# Reshaping a nanobody against phosphopantetheine adenylyltransferase

The target was phosphopantetheine adenylyltransferase, an enzyme of coenzyme A biosynthesis, from a Spirochaetales bacterium. The site spanned strands, helices and loops, with a mixture of hydrophobic, polar and charged side chains.

Target sequence: MSDNNRTAMLPGSFDPPTNGHIDIIERSATLFEKLYVVVADNVQKQPLFTPVERMEMLRTILAEHKNIEVVSYQGLVVDFARTHGVGVMIRGVRALVDFGYEFELAMTNKQLNPDLEVLFMPTSPQFFQLRSSAIKEMAAYGADISPMVPPLVVEMMRKRIKLLTL

Starting nanobody (VHH) sequence: QVQLQESGGGLVQAGGSLRLSCAASGTDISLYSMGWYRQAPGKQREWVAGISIDGKTYYADFVKGRFTISRDNAKNTVFLQMNSLKPEDTAVYYCNRIKQTPDDEPGPWGKGTQVTVSS

The two are predicted to dock like this:
Amino acid sequence: MSDNNRTAMLPGSFDPPTNGHIDIIERSATLFEKLYVVVADNVQKQPLFTPVERMEMLRTILAEHKNIEVVSYQGLVVDFARTHGVGVMIRGVRALVDFGYEFELAMTNKQLNPDLEVLFMPTSPQFFQLRSSAIKEMAAYGADISPMVPPLVVEMMRKRIKLLTL
Amino acid sequence: QVQLQESGGGLVQAGGSLRLSCAASGTDISLYSMGWYRQAPGKQREWVAGISIDGKTYYADFVKGRFTISRDNAKNTVFLQMNSLKPEDTAVYYCNRIKQTPDDEPGPWGKGTQVTVSS
């Protein structure tokens, strides 16, 4: 096995980071010598946080994990794998309905980077319904999001929502 | 609703060229990496080419050197220039947004545009 199989990446938007994201990241970090957490720089319609803000939140939340490196990347994430010696891409699967799309993407990834393996990791049952869009909506209505996101994200969301609601 | 409308296909002799267009509505393609895919009868849909938000282009090995992907964000349109066409390029061609992360929503598929390359 090449050393690439000991290094993984986990791409996501992380806007905001959720407890579901952290669960998959921390579980993945136990399986590999190095894990890149890649903030994908696809511009979302009305992003809540900038890529830099998202990276800073993730770095703070994940600080105790010495084998995790948080980065942002502009371009196709499979190209990041080629240029950084990554042998494994981890894809979180929140629902069975998403698996068909993830399988087609994995076939595409093989065409772009034949040396990259894609592993699917289902979210833990308590987090499988956590979607960033739902969390944004709940926070805008004043609902308690503290069970769904890390404490730092609760604070950051509260501040950001106040700035957007005049 | 996101809608993708492919056009520009047709019948062409081997060695010929075609230019495909993909007009999008209900989505701003400047926010996404975009791709072209194809599906021949009895085969799985396969990725052909991609263009990232920052304009980097990517190609499957079987089309490298013959096809060129481009985009015009002002017209919300993606293009595929296909040169040196071969009979094995015969397929229905589709465009779509490229899903890069689990957080990305999959885009809907359009009807596609038929490309037929005769020997």

Nothing was tested at the bench: all structures and effects on binding were model predictions. Residues are numbered sequentially along each chain, rather than by an antibody scheme. A script chose the swaps, and each variant was built on the running best and compared with it.

## CDR3 and the strands around target Pro11

The first variant combined Thr101 to Tyr with Gly107 to Ile, both in CDR3, and the modelled interface improved. The starting nanobody had no reliable placement on the target, but now binder Tyr101 rested against target Pro11, Gly12, Ala40 and Val77. An aromatic ring can cover such small, nonpolar residues more fully than threonine can. Binder Ile107 found no consistent partner, so the tyrosine seemed the likelier contributor, although the swaps were not separated. Both were carried forward.

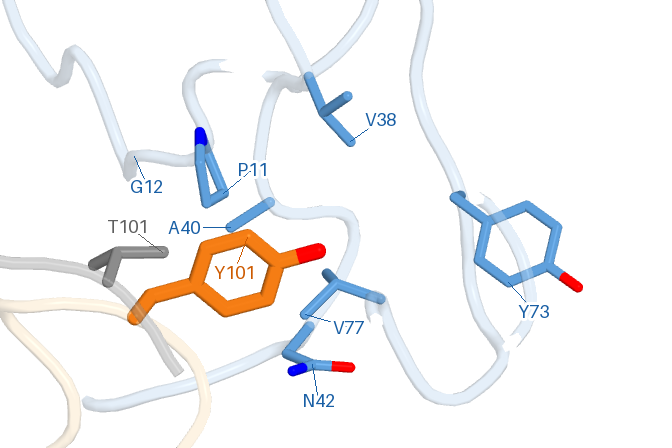
Thr101 to Tyr, with the old side chain in gray, the new one in orange and target residues, including Pro11, Gly12, Ala40 and Val77, in blue. Only one of the repeated predictions is pictured each time, with dashes for its possible hydrogen bonds; the text follows the consensus of the predictions, so the two can differ.

Leu31 to Pro in CDR1, together with Asp104 to Gly in CDR3, left the modelled interface about level. Proline gave up the leucine's contact with target Val43, while position 104 had no lasting partner in either form. Elsewhere, binder Tyr58 gained a hydrogen bond to target Asp79 and binder Tyr101 lost target Gly12. Gains and losses may have cancelled, and neither swap was kept.

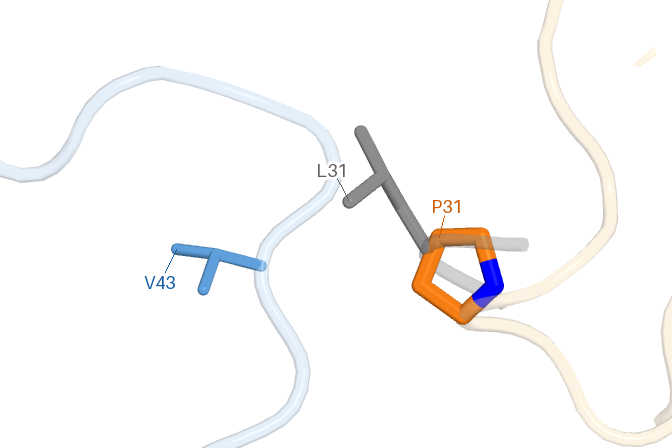
Leu31 to Pro, shown with target Val43.

With Gln100 to Asp alone in CDR3, the modelled interface deteriorated. The glutamine had lain against target Leu76 and hydrogen-bonded to the backbone of Val77, whereas the variant could not be placed with confidence. Perhaps the loop, as it then stood, had too little support to accommodate a shorter, charged side chain. The running best stayed unchanged.

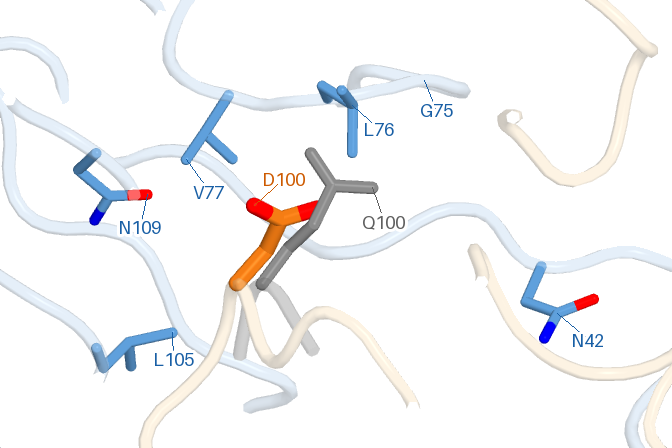
Gln100 to Asp near target Gly75, Leu76 and Val77.

Pairing Tyr101 to Val with Pro102 to Glu made no real difference to the modelled interface. The nanobody shifted, and the smaller valine still met target Pro11 and Gly12 but no longer reached Ala40 or Val77. Binder position 102 traded packing against target Arg91 for a salt bridge with Arg94, which may have offset the lost nonpolar coverage. The running best kept its tyrosine and proline.

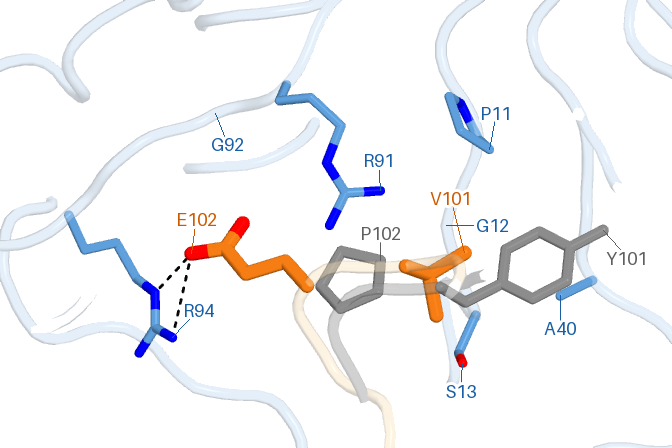
Tyr101 to Val and Pro102 to Glu, with target Pro11, Gly12, Ala40, Arg91 and Arg94.

## CDR3 between target Leu76, Arg91 and Leu105

Next came Leu31 to Ile in CDR1 and Lys99 to Phe in CDR3, and the modelled interface improved greatly. The lysine had contacted only target Leu105. In a shifted pose, the phenylalanine nestled among target Met89, Arg91, Leu105, Ala106, Asn109 and Val118, and its backbone hydrogen-bonded to Asn109. Such a largely hydrophobic pocket should suit a ring better than lysine, whose charge is costly to bury.

Binder residue 31 meanwhile moved from target Val43 to Gln44 and Lys45, adding a backbone hydrogen bond to Asn42. The framework joined in too: binder Tyr37 engaged target Thr108 and Asn109, and binder Arg45 formed a salt bridge with target Glu104. Filling the pocket was a plausible explanation, but the gain belonged to the pair, and both swaps entered the running best.

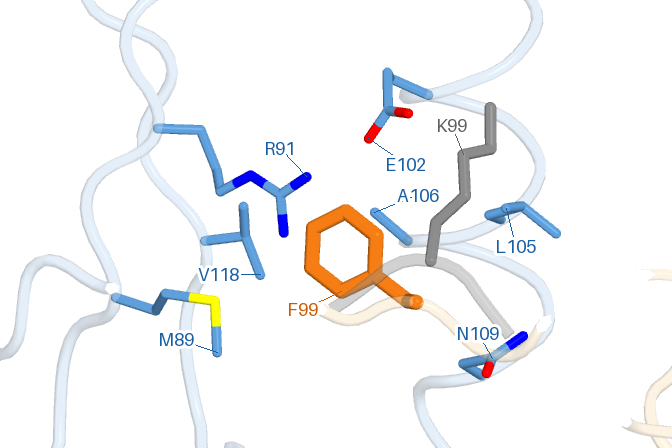
Lys99 to Phe, with the old binder overlaid on the new pose, among target Met89, Arg91, Leu105, Ala106, Asn109 and Val118.

Gln100 to Asp was then tried on this background, where it improved the modelled interface. Aspartate preserved the glutamine's packing against target Leu76, its hydrogen bond to the Val77 backbone and its main-chain bond to Arg91, while giving up the Gly75 bond and the Val77 packing. Elsewhere, binder Trp47, Ile53 and Asp61 picked up target Asn109, Gln44 and Gln111, respectively, and binder Arg97 lost a salt bridge to target Glu102.

The local contacts alone did not explain the gain. Possibly, with the neighbouring phenylalanine anchored, a shorter side chain let the whole nanobody settle. Asp100 was kept, showing that a rejected swap can deserve another look once the pose has changed.

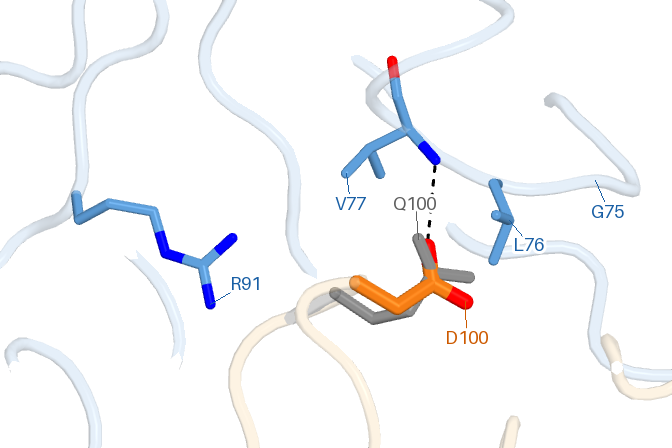
Gln100 to Asp beside target Gly75, Leu76, Val77 and Arg91.

After Ser33 to Thr in CDR1 and Asp100 to Arg, the modelled interface deteriorated sharply. The serine had only grazed target Leu76, while the aspartate had been closely engaged with Leu76, Val77 and Arg91. No dependable pose remained. A long, positive side chain near target Arg91 could bring both crowding and repulsion, though a role for the threonine could not be excluded. Both swaps were dropped.

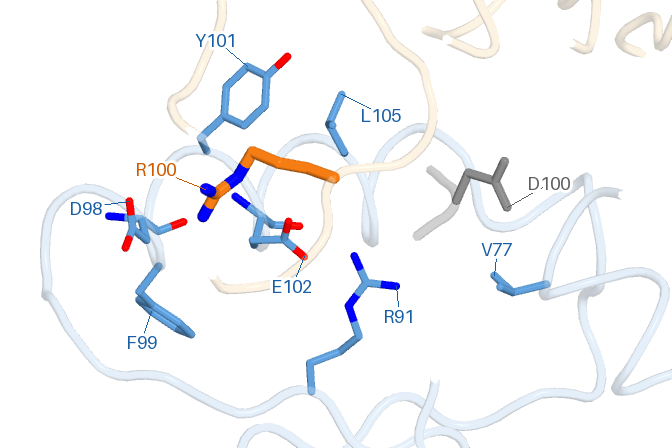
Asp100 to Arg, with the variant overlaid on the earlier pose, near target Val77, Arg91, Glu102 and Leu105.

The single swap Pro102 to His made the modelled interface deteriorate badly. Proline had fitted against target Pro11, Gly12 and Arg91; histidine instead hydrogen-bonded to Ser13 and, through its backbone, to Arg91. Binder Arg97 ended up near the similarly charged target Arg91, and binder Ile31, Trp47 and Ile53 all lost contacts. The new polar bonds apparently could not replace proline's compact fit and backbone restraint, and Pro102 stayed.

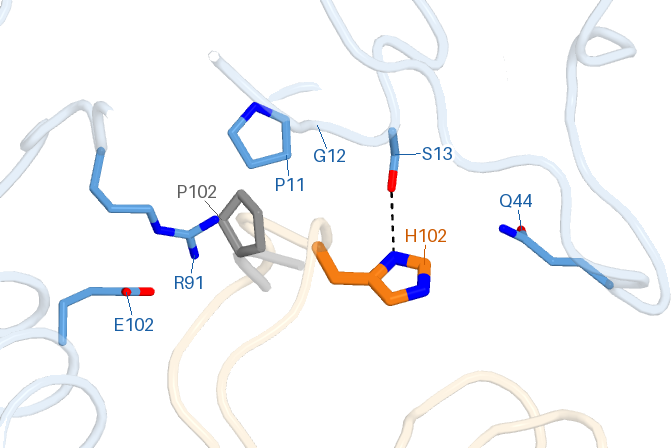
Pro102 to His with target Pro11, Gly12, Ser13 and Arg91.

## The contacts around target Gln44 and Tyr101

Ser30 to Pro in CDR1 plus Ile53 to Val in CDR2 left the modelled interface essentially unchanged. Position 30 only skimmed the target before and after. The shorter valine lost the packing against target Gln44 and merely brushed Asn42, while new CDR3 contacts with target Arg94 and Val97 may have compensated. Neither swap was adopted.

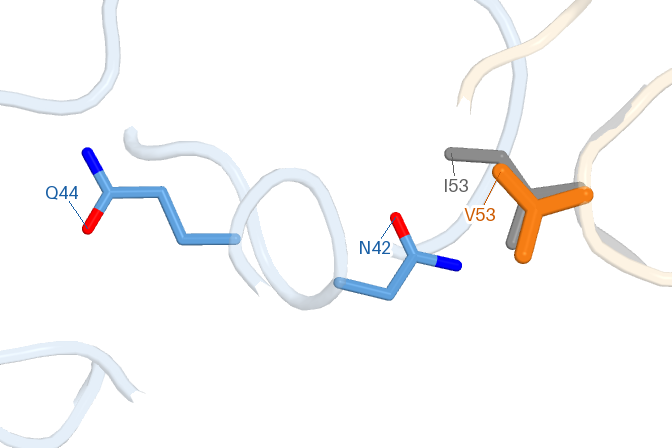
Ile53 to Val beside target Asn42 and Gln44.

When Ile31 was changed to Met, the modelled interface held steady. Methionine reproduced the packing against target Gln44 and Lys45 and the backbone hydrogen bond to Asn42. This suggested that the position tolerated hydrophobic side chains of different shapes. The running best retained isoleucine.

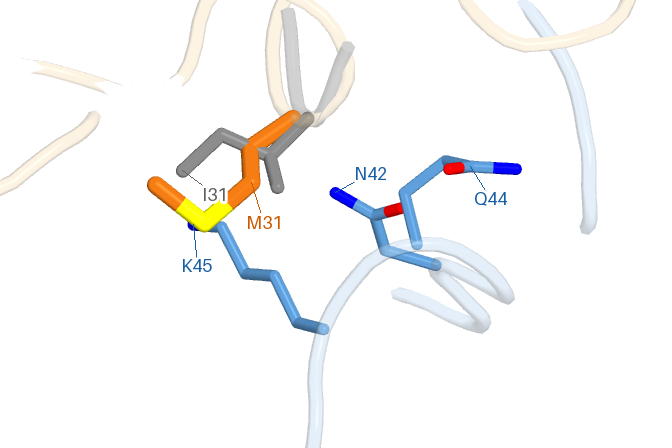
Ile31 to Met against target Asn42, Gln44 and Lys45.

A variant carrying Ile53 to Val and, in CDR3, Arg97 to Lys showed a large deterioration of the modelled interface. Here the valine still reached target Gln44. The arginine had both packed against and hydrogen-bonded to target Tyr101, but lysine made only glancing contact with that residue and Leu105. Since valine had been tolerated in another pairing, suspicion fell on lysine, which keeps the charge but lacks arginine's flat guanidinium group. The variant was discarded.

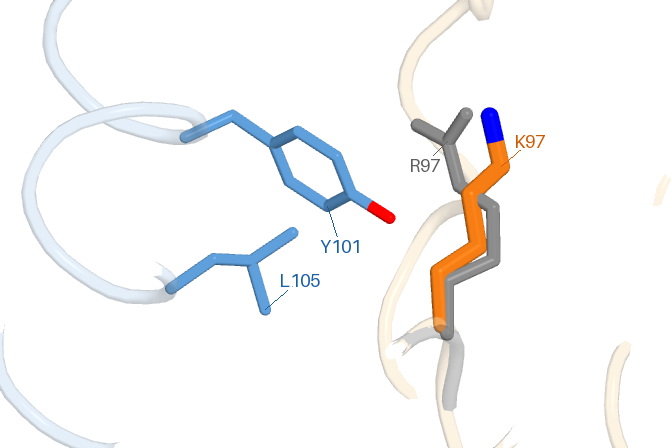
Arg97 to Lys next to target Tyr101 and Leu105.

At the same positions, Ile53 to His and Arg97 to Tyr caused the modelled interface to deteriorate severely. The old side chains had engaged target Gln44 and Tyr101, respectively, but the variant had no convincing placement, leaving no new contacts to interpret. Either ring might have fitted poorly, and neither was kept.

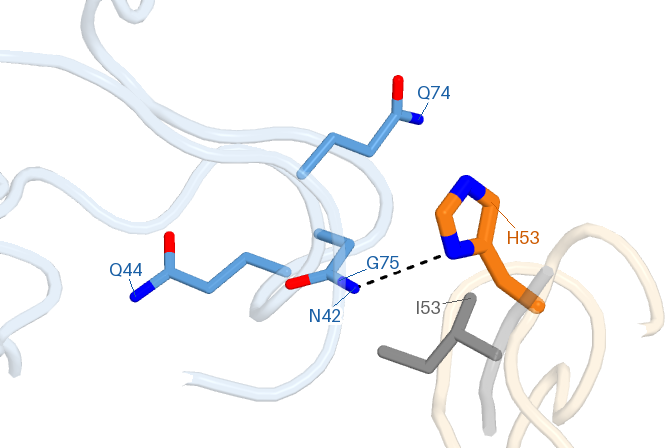
Ile53 to His near target Asn42, Gln44, Gln74 and Gly75.

## CDR1 and the middle of CDR3

Ile31 to Leu was combined with Pro102 to Glu, and the modelled interface deteriorated. Leucine made the same contacts as isoleucine, whereas glutamate exchanged proline's packing against target Pro11, Gly12 and Arg91 for a salt bridge with Arg94. Binder Phe99 also lost touch with target Val78. Glutamate had been tolerated earlier alongside binder Val101, but the proline had since become more extensively packed, so replacing it probably cost more. The pair was not carried forward.

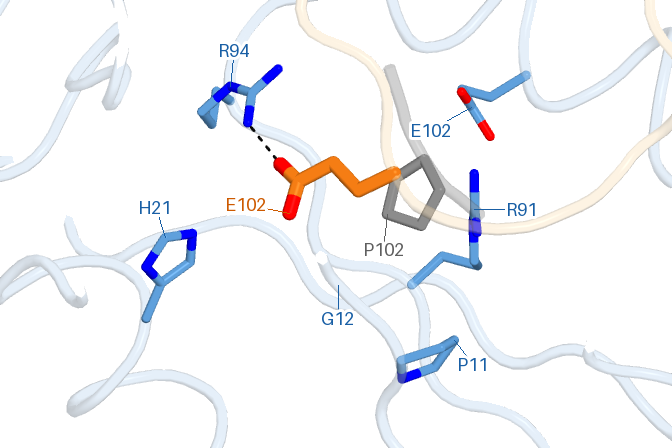
Pro102 to Glu with target Pro11, Gly12, Arg91 and Arg94.

Ser33 to Trp with Tyr101 to Phe brought a steep deterioration in the modelled interface. Binder Tyr101 had covered target Pro11, Gly12, Val38, Ala40 and Val77 and hydrogen-bonded to the backbone of Tyr73; the variant had no trustworthy pose. Phenylalanine lacks the hydroxyl for that bond, but valine had been tolerated here in an earlier setting. The bulky tryptophan, introduced close to target Leu76, was therefore at least as plausible a cause. Both swaps were rejected.

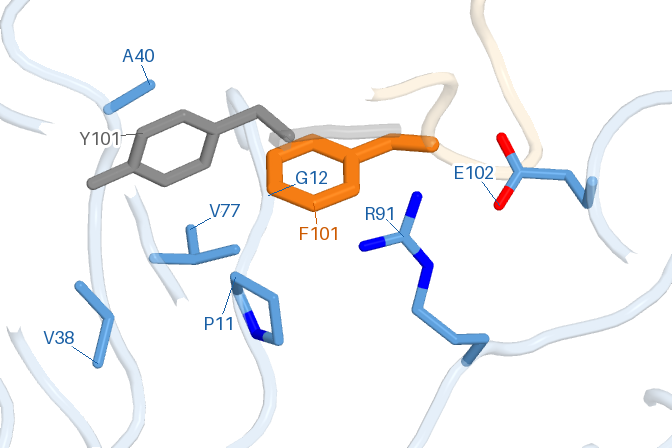
Tyr101 to Phe, with the variant overlaid on the earlier pose, among target Pro11, Gly12, Val38, Ala40 and Val77.

With Ile31 to Ser and Asp103 to Arg, the modelled interface deteriorated heavily. Serine contacted target Val43 in place of Asn42, Gln44 and Lys45. The arginine also went to Val43, whereas the aspartate had lain loosely near target Lys45, Arg94 and Glu102. Binder Trp47 and Ile53 lost packing as well. Less hydrophobic bulk in CDR1, a charge reversal near basic target residues, or both could have been responsible, and the running best stood.

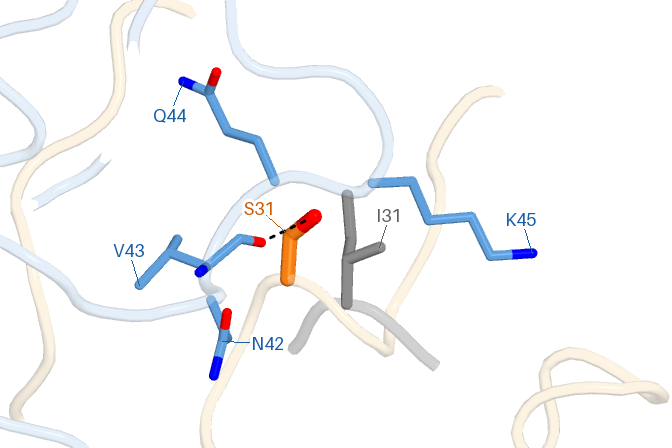
Ile31 to Ser beside target Asn42, Val43, Gln44 and Lys45.

Phe99 to Pro, made on its own, led the modelled interface to deteriorate greatly. Of the pocket that the ring had occupied, proline reached only target Leu105. The backbone hydrogen bond to target Asn109 disappeared, as did that residue's contacts with binder Tyr37 and Trp47. This supported an anchoring role for the phenylalanine, although proline may also have distorted the loop. The swap was not kept.

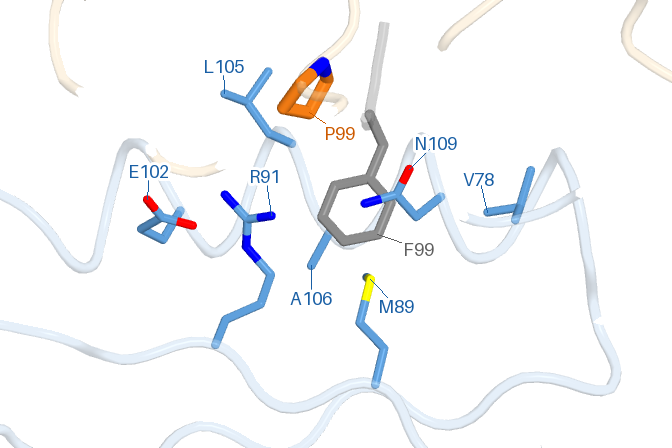
Phe99 to Pro among target Val78, Met89, Arg91, Leu105, Ala106 and Asn109.

## The interface as a whole

The overall best design carried Leu31 to Ile, Lys99 to Phe, Gln100 to Asp, Thr101 to Tyr and Gly107 to Ile. Its modelled interface was greatly improved over the start and was predicted with confidence.

Final sequence: QVQLQESGGGLVQAGGSLRLSCAASGTDISIYSMGWYRQAPGKQREWVAGISIDGKTYYADFVKGRFTISRDNAKNTVFLQMNSLKPEDTAVYYCNRIFDYPDDEPIPWGKGTQVTVSS

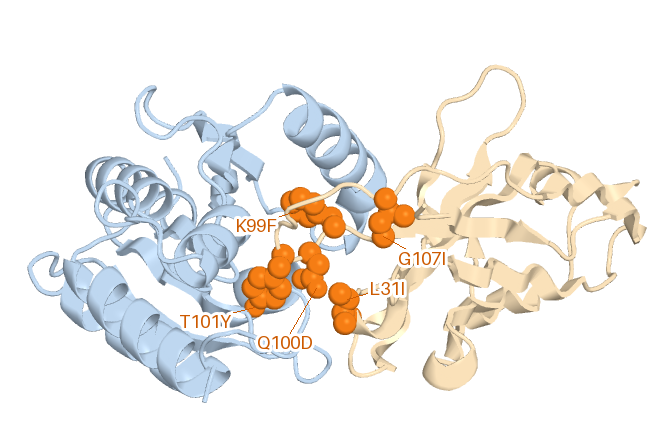
The final complex, with the target in pale blue, the binder in pale orange and side chains that differ from the start as orange spheres.

The predictions favored an interface centred on binder residues 99 to 102. They preferred phenylalanine at 99 for the hydrophobic pocket and, once that was present, a short aspartate at 100 to meet the backbone of target Val77. Tyrosine at 101 and a compact proline at 102 covered the patch around target Pro11 and Gly12.

Around that core, they favored a hydrophobic residue such as isoleucine or methionine at binder position 31, and arginine at 97 against target Tyr101. Binder Tyr37, Arg45, Trp47 and Trp109 lined the target helix from Glu104 to Leu112, and binder Lys56 and Tyr58 engaged target Asp79, though none of these supporting residues was varied.

The clearest swaps to avoid were proline at binder position 99 and histidine at 102. On the weaker evidence of paired swaps, the predictions also disfavored replacing Arg97, placing arginine at 100 or 103, enlarging Ser33 and shrinking residue 31 to serine. Once the core was well packed, they favored preserving that fit over trading it for a new hydrogen bond or salt bridge.